Side-chain changes in a nanobody against the polycystin-1 PLAT domain

The target was the PLAT domain of human polycystin-1.

Target sequence: FKYEILVKTGWGRGSGTTAHVGIMLYGVDSRSGHRHLDGDRAFHRNSLDIFRIATPHSLGSVWKIRVWHDNKGLSPAWFLQHVIVRDLQTARSAFFLVNDWLSVETEANGGLVEKE

Starting nanobody, numbered sequentially: EVQLVESGGGLVQPGGSLRLSCAASGFTIQKSALSWVRQAPGKGLEWIGRITKGGIRFYNPSLESLVTISRDNSKNTLYLQMNSLRAEDTATYYCARHSPAGGPSSGQYKMDVWGQGTTVTVSS

The two are predicted to dock like this:
Amino acid sequence: FKYEILVKTGWGRGSGTTAHVGIMLYGVDSRSGHRHLDGDRAFHRNSLDIFRIATPHSLGSVWKIRVWHDNKGLSPAWFLQHVIVRDLQTARSAFFLVNDWLSVETEANGGLVEKE
Amino acid sequence: EVQLVESGGGLVQPGGSLRLSCAASGFTIQKSALSWVRQAPGKGLEWIGRITKGGIRFYNPSLESLVTISRDNSKNTLYLQMNSLRAEDTATYYCARHSPAGGPSSGQYKMDVWGQGTTVTVSS
């Protein structure tokens, strides 16, 4: 089962991150598990980054996401505007507004948000 | 006045160890995230590691086995322990404070206070 993940970084100065980003999708039928969103030059200021992941089972309707970064690099703080999850089998999309910082000041779970 | 001052640099032989200090004044280091950064001659900045307000440490994966960050809140001082030094570790070493609010910083820099640097030379 294939899902497309669209990640929009904020347009303000310093919104991008040097950190590595991960996500977990929560569907009514299943969860995706932890997935790393790897890409060259991903998560720059004002970028729209597009990723595809595959799952062994359908997630069903995706109702929550968990997004985090690993707080590494010169500029790990990240302003995440929104995430769109597209189910490529059904053509349904889920929109998750975050519009907030995943900062450097937090603990081991820092740089993490959950959105429903 | 907010200030960071590095010390402890010098000449060291390959395979040696060195401990750098970063003394802070005008603010409490426990209230900010702090990083160590280095710049080799003719090169760009390389991030070494960070310590959060809560004391959690993050390291550049390529240096993680060689460095340790610690702090002494009673002395308002940040430390960088470096082991197994190589010639490629020759650089000016800086400590820097991240923005206290954790909010947006101007440009691509997320650090608002820098020290003057201390130079480490690794040579046989």
């Amino acid at each position: 089962f294939k899902y497309e993940i669209l990640v929009k970084t904020g347009w303000g100065r310093g919104s991008g991150t040097t950190a590595h980003v991960g996500i977990m999708l929560y569907g009514v039928d299943s969860r995706s598990g932890h997935r790393h969103l790897d890409g060259d030059r991903a998560f720059h200021r004002n970028s729209l980054d597009i990723f595809r992941i595959a799952t062994p089972h359908s997630l069903g309707s995706v109702w929550k996401i968990r997004v985090w970064h690993d707080n590494k690099g010169l500029s790990p703080a990240w302003f995440l505007q929104h995430v769109i999850v597209r189910d490529l089998q059904t053509a349904r999309s889920a929109f998750f507004l975050v519009n907030d910082w995943l900062s450097v000041e937090t603990e081991a779970n820092g740089g993490l948000v959950e959105k429903e | 006045e907010v200030q960071l001052v590095e010390s402890g640099g010098g000449l060291v032989q390959p395979g040696g160890s060195l401990r750098l200090s970063c003394a802070a004044s005008g603010f409490t280091i426990q209230k900010s995230a702090l990083s160590w950064v280095r710049q080799a001659p003719g090169k760009g900045l390389e991030w070494i590691g960070r310590i959060t307000k809560g004391g959690i440490r993050f390291y550049n994966p390529s240096l993680e086995s060689l460095v340790t960050i610690s702090r002494d809140n009673s002395k308002n001082t940040l430390y960088l322990q470096m082991n197994s030094l190589r010639a490629e570790d020759t650089a000016t070493y800086y400590c820097a404070r991240h923005s206290p609010a954790g909010g947006p910083s101007s440009g691509q820099y997320k650090m608002d206070v820098w020290g003057q640097g201390t130079t480490v030379t690794v040579s046989s």

All structures and binding effects described here were computed, and none was measured.

The first mutant combined p.His98Arg and p.Met111Tyr in the nanobody's CDR3. His98 had grazed target Leu74, and Met111 had packed against it. The mutant ranked better and became the current lead. In a shifted pose, Arg98 met target Pro76 and formed a salt bridge with target Glu105, while Tyr111 kept the leucine contact and hydrogen-bonded to its backbone. Either new polar interaction may have helped.

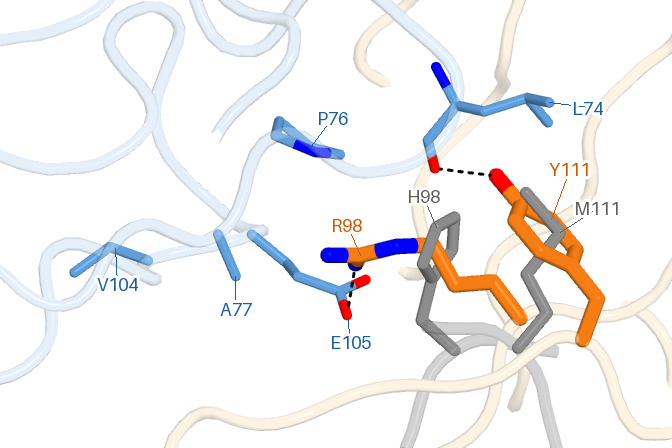
Mutations p.His98Arg and p.Met111Tyr, with old side chains gray, new ones orange, and target residues including Leu74, Pro76 and Glu105 blue. Only one of the repeated predictions is pictured each time, with dashes for its possible hydrogen bonds; the text goes by what most predictions agree on, which may be fewer bonds.

The CDR3 mutation p.Ser105Gly replaced a serine without stable target contacts. The modelled interface improved slightly, and the change was kept. Gly105 only brushed target Trp101, so backbone freedom may have mattered more than contact.

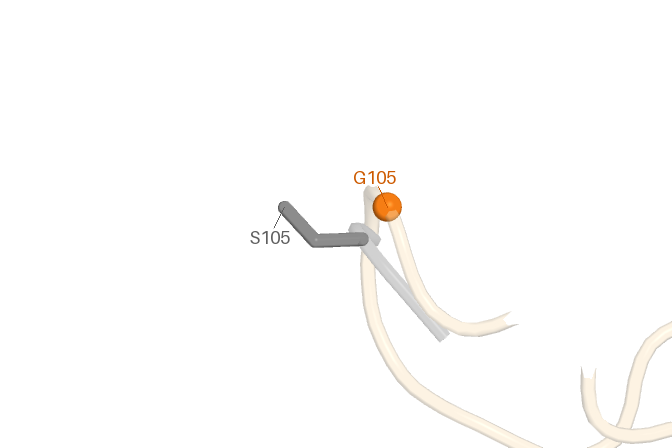
Mutation p.Ser105Gly, with no target residue near enough to draw.

Next, p.Thr52Ile and p.Ile56Thr in CDR2 accompanied p.Arg98Leu and p.Ser106Gly. Thr52 had touched target Glu105, Ile56 target Thr106 and Glu107, and Ser106, faintly, target Trp101; Arg98 had supplied the salt bridge. The ranking hardly moved, and the current lead stayed. The bridge and the position 56 contacts vanished, but binder Leu98 and Tyr109 met target Val104, perhaps in compensation.

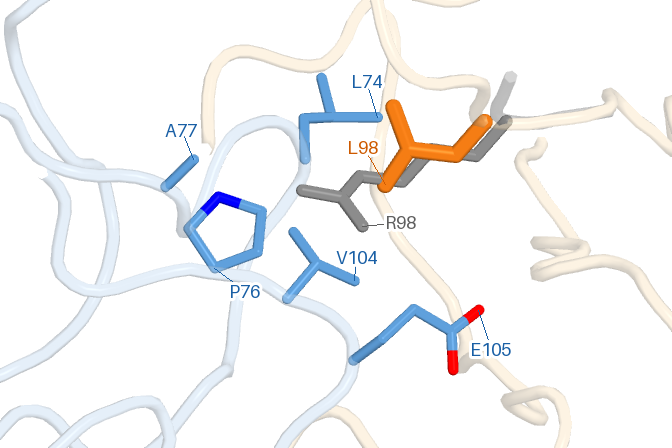
Mutation p.Arg98Leu beside target Pro76, Val104 and Glu105.

In CDR1, p.Ala33Ser altered an alanine just within reach of target Glu105. It was computed to be roughly neutral and was not retained. Binder Ser33 and Thr52 hydrogen-bonded to the glutamate, a gain possibly offset by lost CDR2 packing against target Thr106, Glu107 and Ala108.

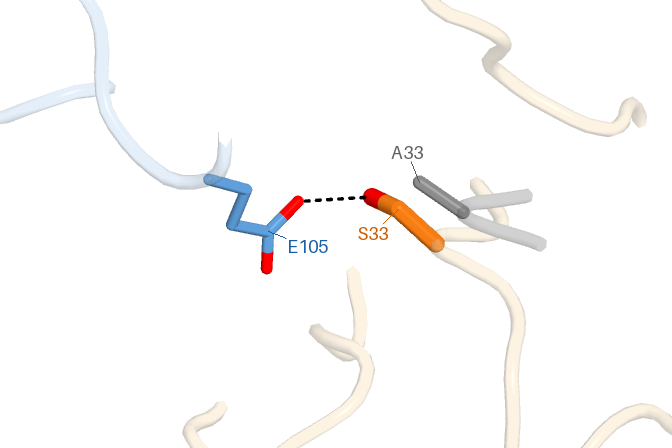
Mutation p.Ala33Ser beside target Glu105.

Another mutant carried p.Ala33Asp, p.Thr52Lys, p.Phe58Ser and p.Arg98Tyr. Phe58 had rested against target Asn71 and Ala108, and the other three had bordered target Glu105. It ranked far worse and was discarded. No reliable pose emerged, though lost aromatic packing or an acid placed near the glutamate could have contributed.

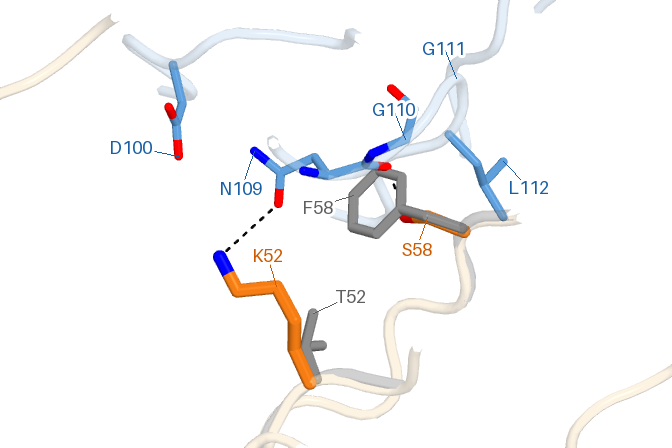
Mutations p.Phe58Ser and p.Thr52Lys, with the old binder overlaid on the new pose near target Asp100, Asn109 and Leu112.

The mutations p.Thr52Ile, p.Phe58Tyr, p.Ala101Pro and p.Gln108Gly came together. Thr52 had contacted target Glu105, Phe58 target Asn71 and Ala108, and Ala101 nothing consistently; Gln108 had bonded to the target Arg13 backbone and touched target Trp101. This slightly better predicted binder became the current lead. Ile52 packed against target Val104, Tyr58 against target Asn71 and Pro101 against target Trp101, while Gly108 made only glancing contact. The new nonpolar pairings plausibly helped, although no single mutation could be credited.

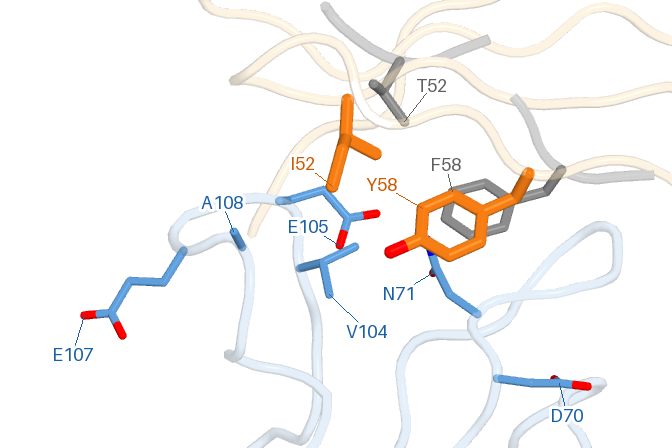
Mutations p.Phe58Tyr and p.Thr52Ile near target Asn71, Val104 and Glu105.

The pair p.Arg98Pro and p.Pro101Phe replaced the partners of target Glu105 and Trp101, respectively. The modelled interface deteriorated, and neither was kept. Pro98 scarcely reached the glutamate, and Phe101 lay against target Arg13 instead of the tryptophan. Losing either the salt bridge or the packing between rings could explain the decline.

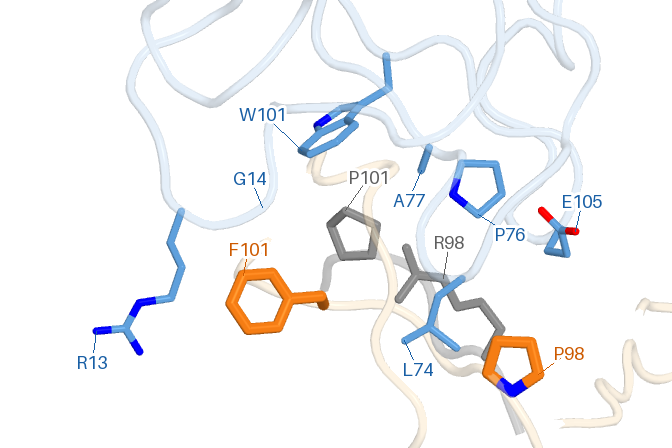
Mutations p.Arg98Pro and p.Pro101Phe near target Arg13, Trp101 and Glu105.

With p.Tyr58Leu, the ring lying against target Asn71 gave way to a branched side chain. The change was computed to be strongly unfavorable and was dropped. The binder could not be placed with confidence. Since both phenylalanine and tyrosine had been tolerated, a flat aromatic surface probably mattered here.

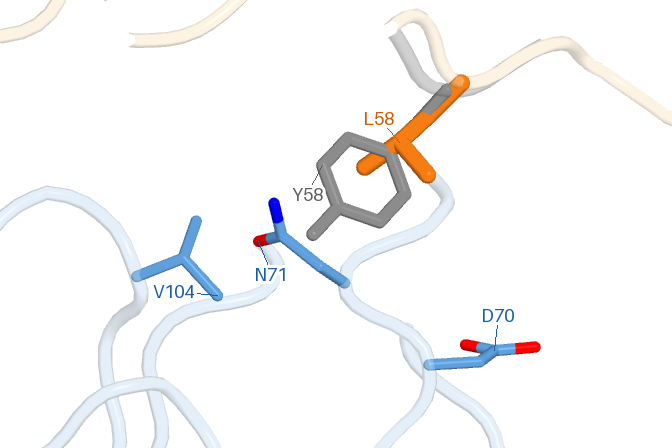
Mutation p.Tyr58Leu beside target Asp70, Asn71 and Val104.

The mutation p.Ala33Ser then recurred, with the alanine still only skimming target Glu105. The mutant ranked better and became the current lead. Ser33 both hydrogen-bonded to the glutamate and packed against it, this time without losses elsewhere. The intervening mutations had apparently provided a setting in which the hydroxyl was useful.

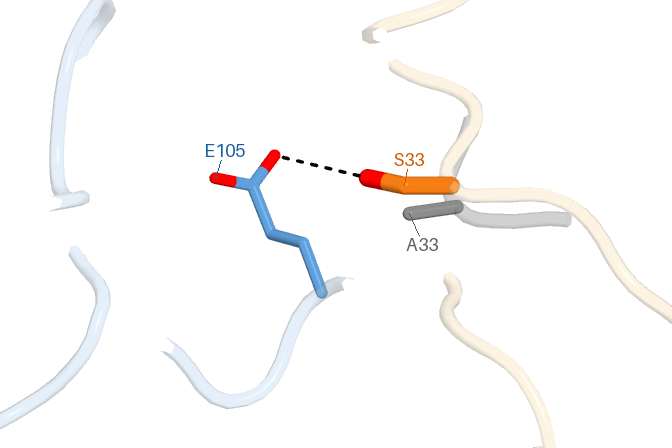
Mutation p.Ala33Ser next to target Glu105.

Next, p.Ser33Gly removed that side chain from beside target Glu105. The result was a poorer predicted binder, so serine stayed. Gly33 made a backbone-to-backbone hydrogen bond with the glutamate, but binder Arg50 lost its salt bridge to it. Serine may therefore have helped position the carboxylate for other partners.

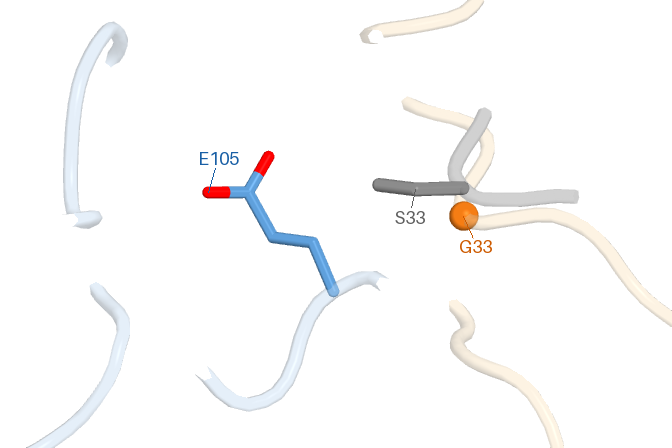
Mutation p.Ser33Gly beside target Glu105.

Tested alone, p.Arg98Leu replaced an arginine that had packed and paired with target Glu105. The modelled interface deteriorated sharply, and arginine was retained. Leu98 touched target Pro76, while binder Ile52 and Tyr58 lost target Val104. The missing charge pairing was a likely cause; in the earlier mutant containing Leu98, different surrounding residues may have masked its cost.

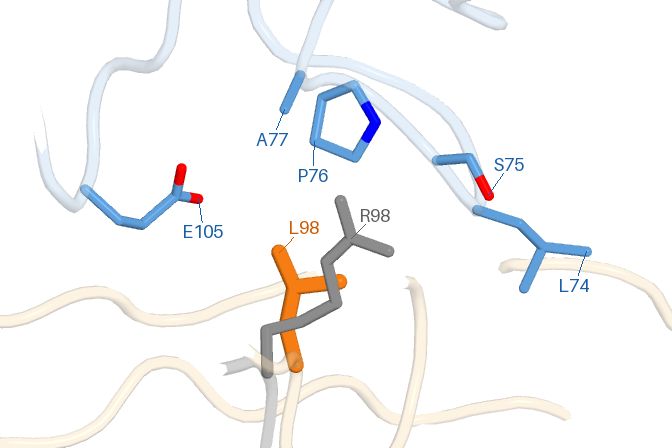
Mutation p.Arg98Leu near target Leu74, Pro76 and Glu105.

A further mutant combined p.Ser33Lys, p.Arg98Gln, p.Pro101Asp and p.Tyr111Ile. Ser33 and Arg98 had engaged target Glu105, Pro101 target Trp101, and Tyr111 target Leu74. It ranked far worse and was set aside. Without a dependable pose, the simultaneous disturbance of several anchors remained only a plausible explanation.

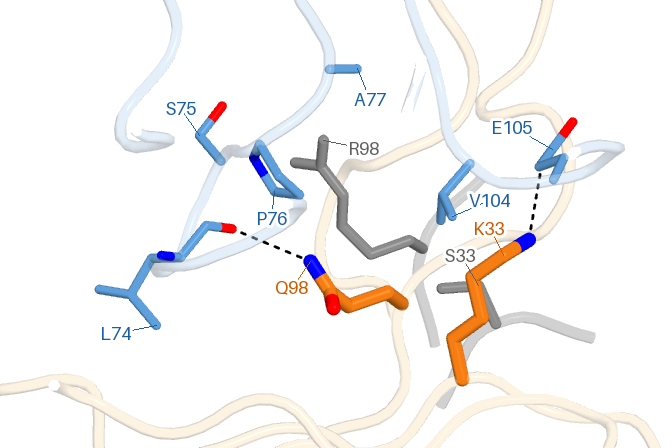
Mutations p.Arg98Gln and p.Ser33Lys near target Leu74, Pro76 and Glu105.

Then p.Arg50Thr was combined with p.Pro101Val, p.Gly108Met and p.Tyr109Ser. Arg50 had bonded to the target backbone at Asn71, Gly73 and Leu74 and paired with target Glu105. Pro101 had touched target Trp101, and Gly108 had bonded to the target Arg13 backbone. Tyr109 had covered target Ala77, Trp101 and Glu105 and hydrogen-bonded to target Ser103 and Thr106. This much poorer predicted binder was rejected. The pose shifted, Thr50 barely reached the glutamate, and the other new residues found no steady partners. Threonine and serine were probably too short to replace those networks.

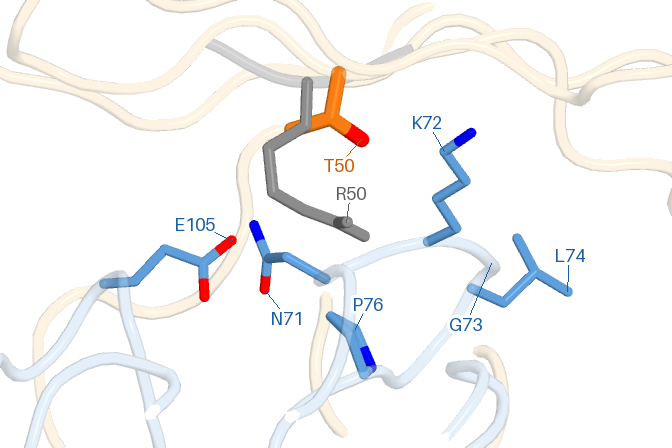
Mutation p.Arg50Thr near target Asn71, Gly73, Leu74 and Glu105.

On its own, p.Pro101Phe exchanged the proline resting on target Trp101 for a larger ring. It was computed to be highly unfavorable, and proline stayed. Phe101 had no lasting target contact, and CDR2 packing against target Val104 disappeared. Proline's compact shape or constrained backbone may have suited the loop better.

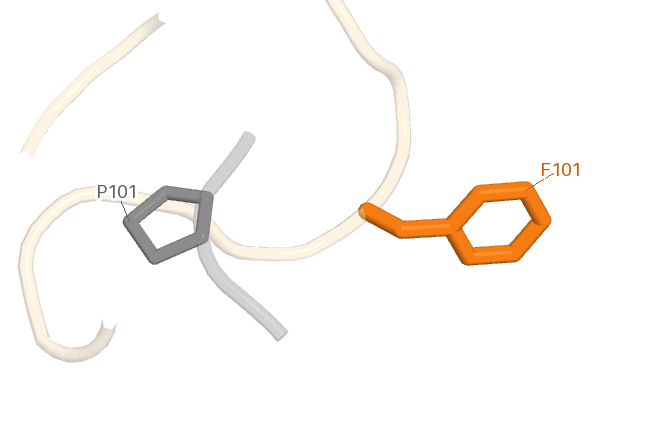
Mutation p.Pro101Phe, with the old binder overlaid on the new pose and no target residue near enough to draw.

The mutations p.Ser33Gly and p.Ile52Leu altered the partners of target Glu105 and Val104, respectively. The mutant ranked far worse and was not adopted. Gly33 lost steady contact, Leu52 lay against the glutamate instead of the valine, and the salt bridge from binder Arg50 broke. The decline exceeded that with glycine alone, suggesting that isoleucine's branching mattered.

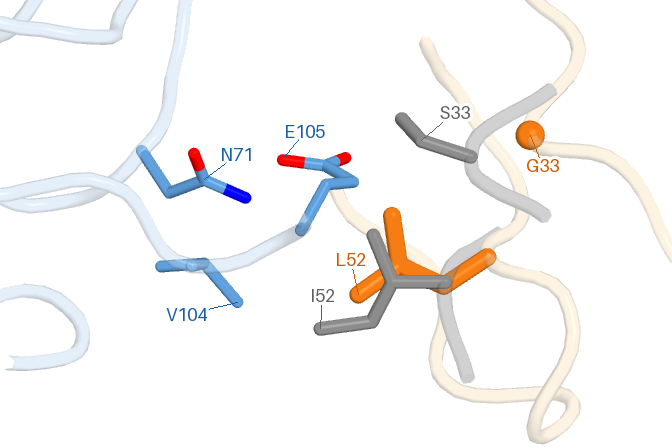
Mutations p.Ile52Leu and p.Ser33Gly near target Asn71, Val104 and Glu105.

The mutation p.Tyr111Phe removed the hydroxyl from a tyrosine that had packed against target Leu74 and bonded to its backbone. The modelled interface deteriorated, so tyrosine remained. Phe111 preserved the packing but not the hydrogen bond, which suggested that the hydroxyl contributed beyond the ring itself.

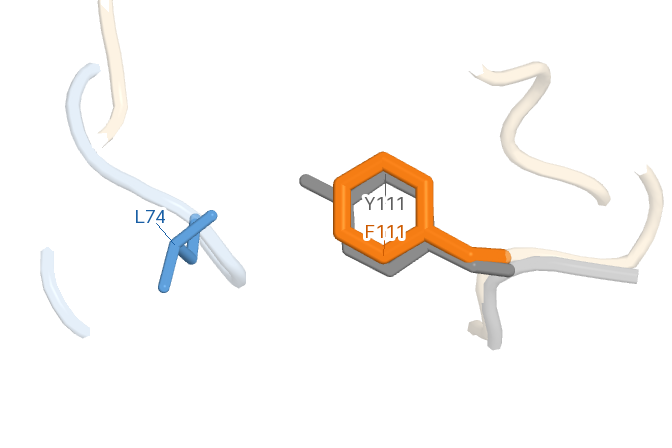
Mutation p.Tyr111Phe beside target Leu74.

The best design overall carried p.Ala33Ser, p.Thr52Ile, p.Phe58Tyr, p.His98Arg, p.Ala101Pro, p.Ser105Gly, p.Gln108Gly and p.Met111Tyr. It ranked far better than the starting nanobody, and its interface was predicted with moderate confidence.

Final sequence: EVQLVESGGGLVQPGGSLRLSCAASGFTIQKSSLSWVRQAPGKGLEWIGRIIKGGIRYYNPSLESLVTISRDNSKNTLYLQMNSLRAEDTATYYCARRSPPGGPGSGGYKYDVWGQGTTVTVSS

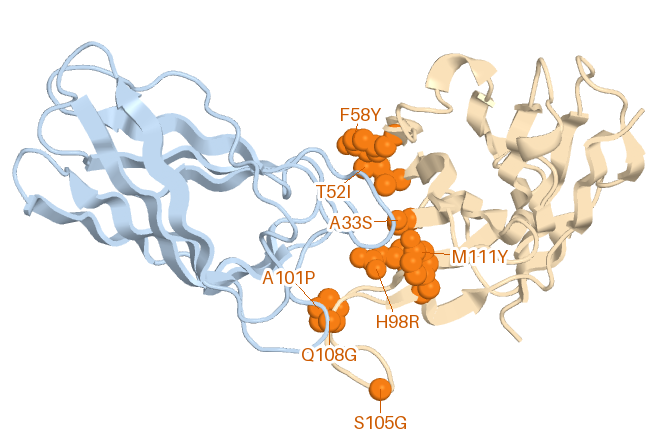
The final complex, with the target pale blue, the binder pale orange and side chains differing from the start as orange spheres.

The predictions favored a binder that surrounded target Glu105 with positive charge and hydrogen-bond donors, supplied by Arg50, Arg98 and the small Ser33. Along the target loop from Asn71 to Leu74, they favored backbone hydrogen bonds from binder Arg50 and Tyr111 and an aromatic ring at binder position 58, with framework Val37, Trp47 and Pro61 adding packing. Binder Ile52 suited target Val104, and Pro101 suited target Trp101. Binder Tyr109 made broad contact around that tryptophan, although it was never varied alone.

The changes to avoid, by these predictions, were removing charge or the hydroxyl beside target Glu105, losing the ring at binder position 58, placing bulky phenylalanine at 101 and dropping the hydroxyl at 111. These preferences depended on context, since identical mutations at binder positions 33 and 98 fared differently as the residues around them changed.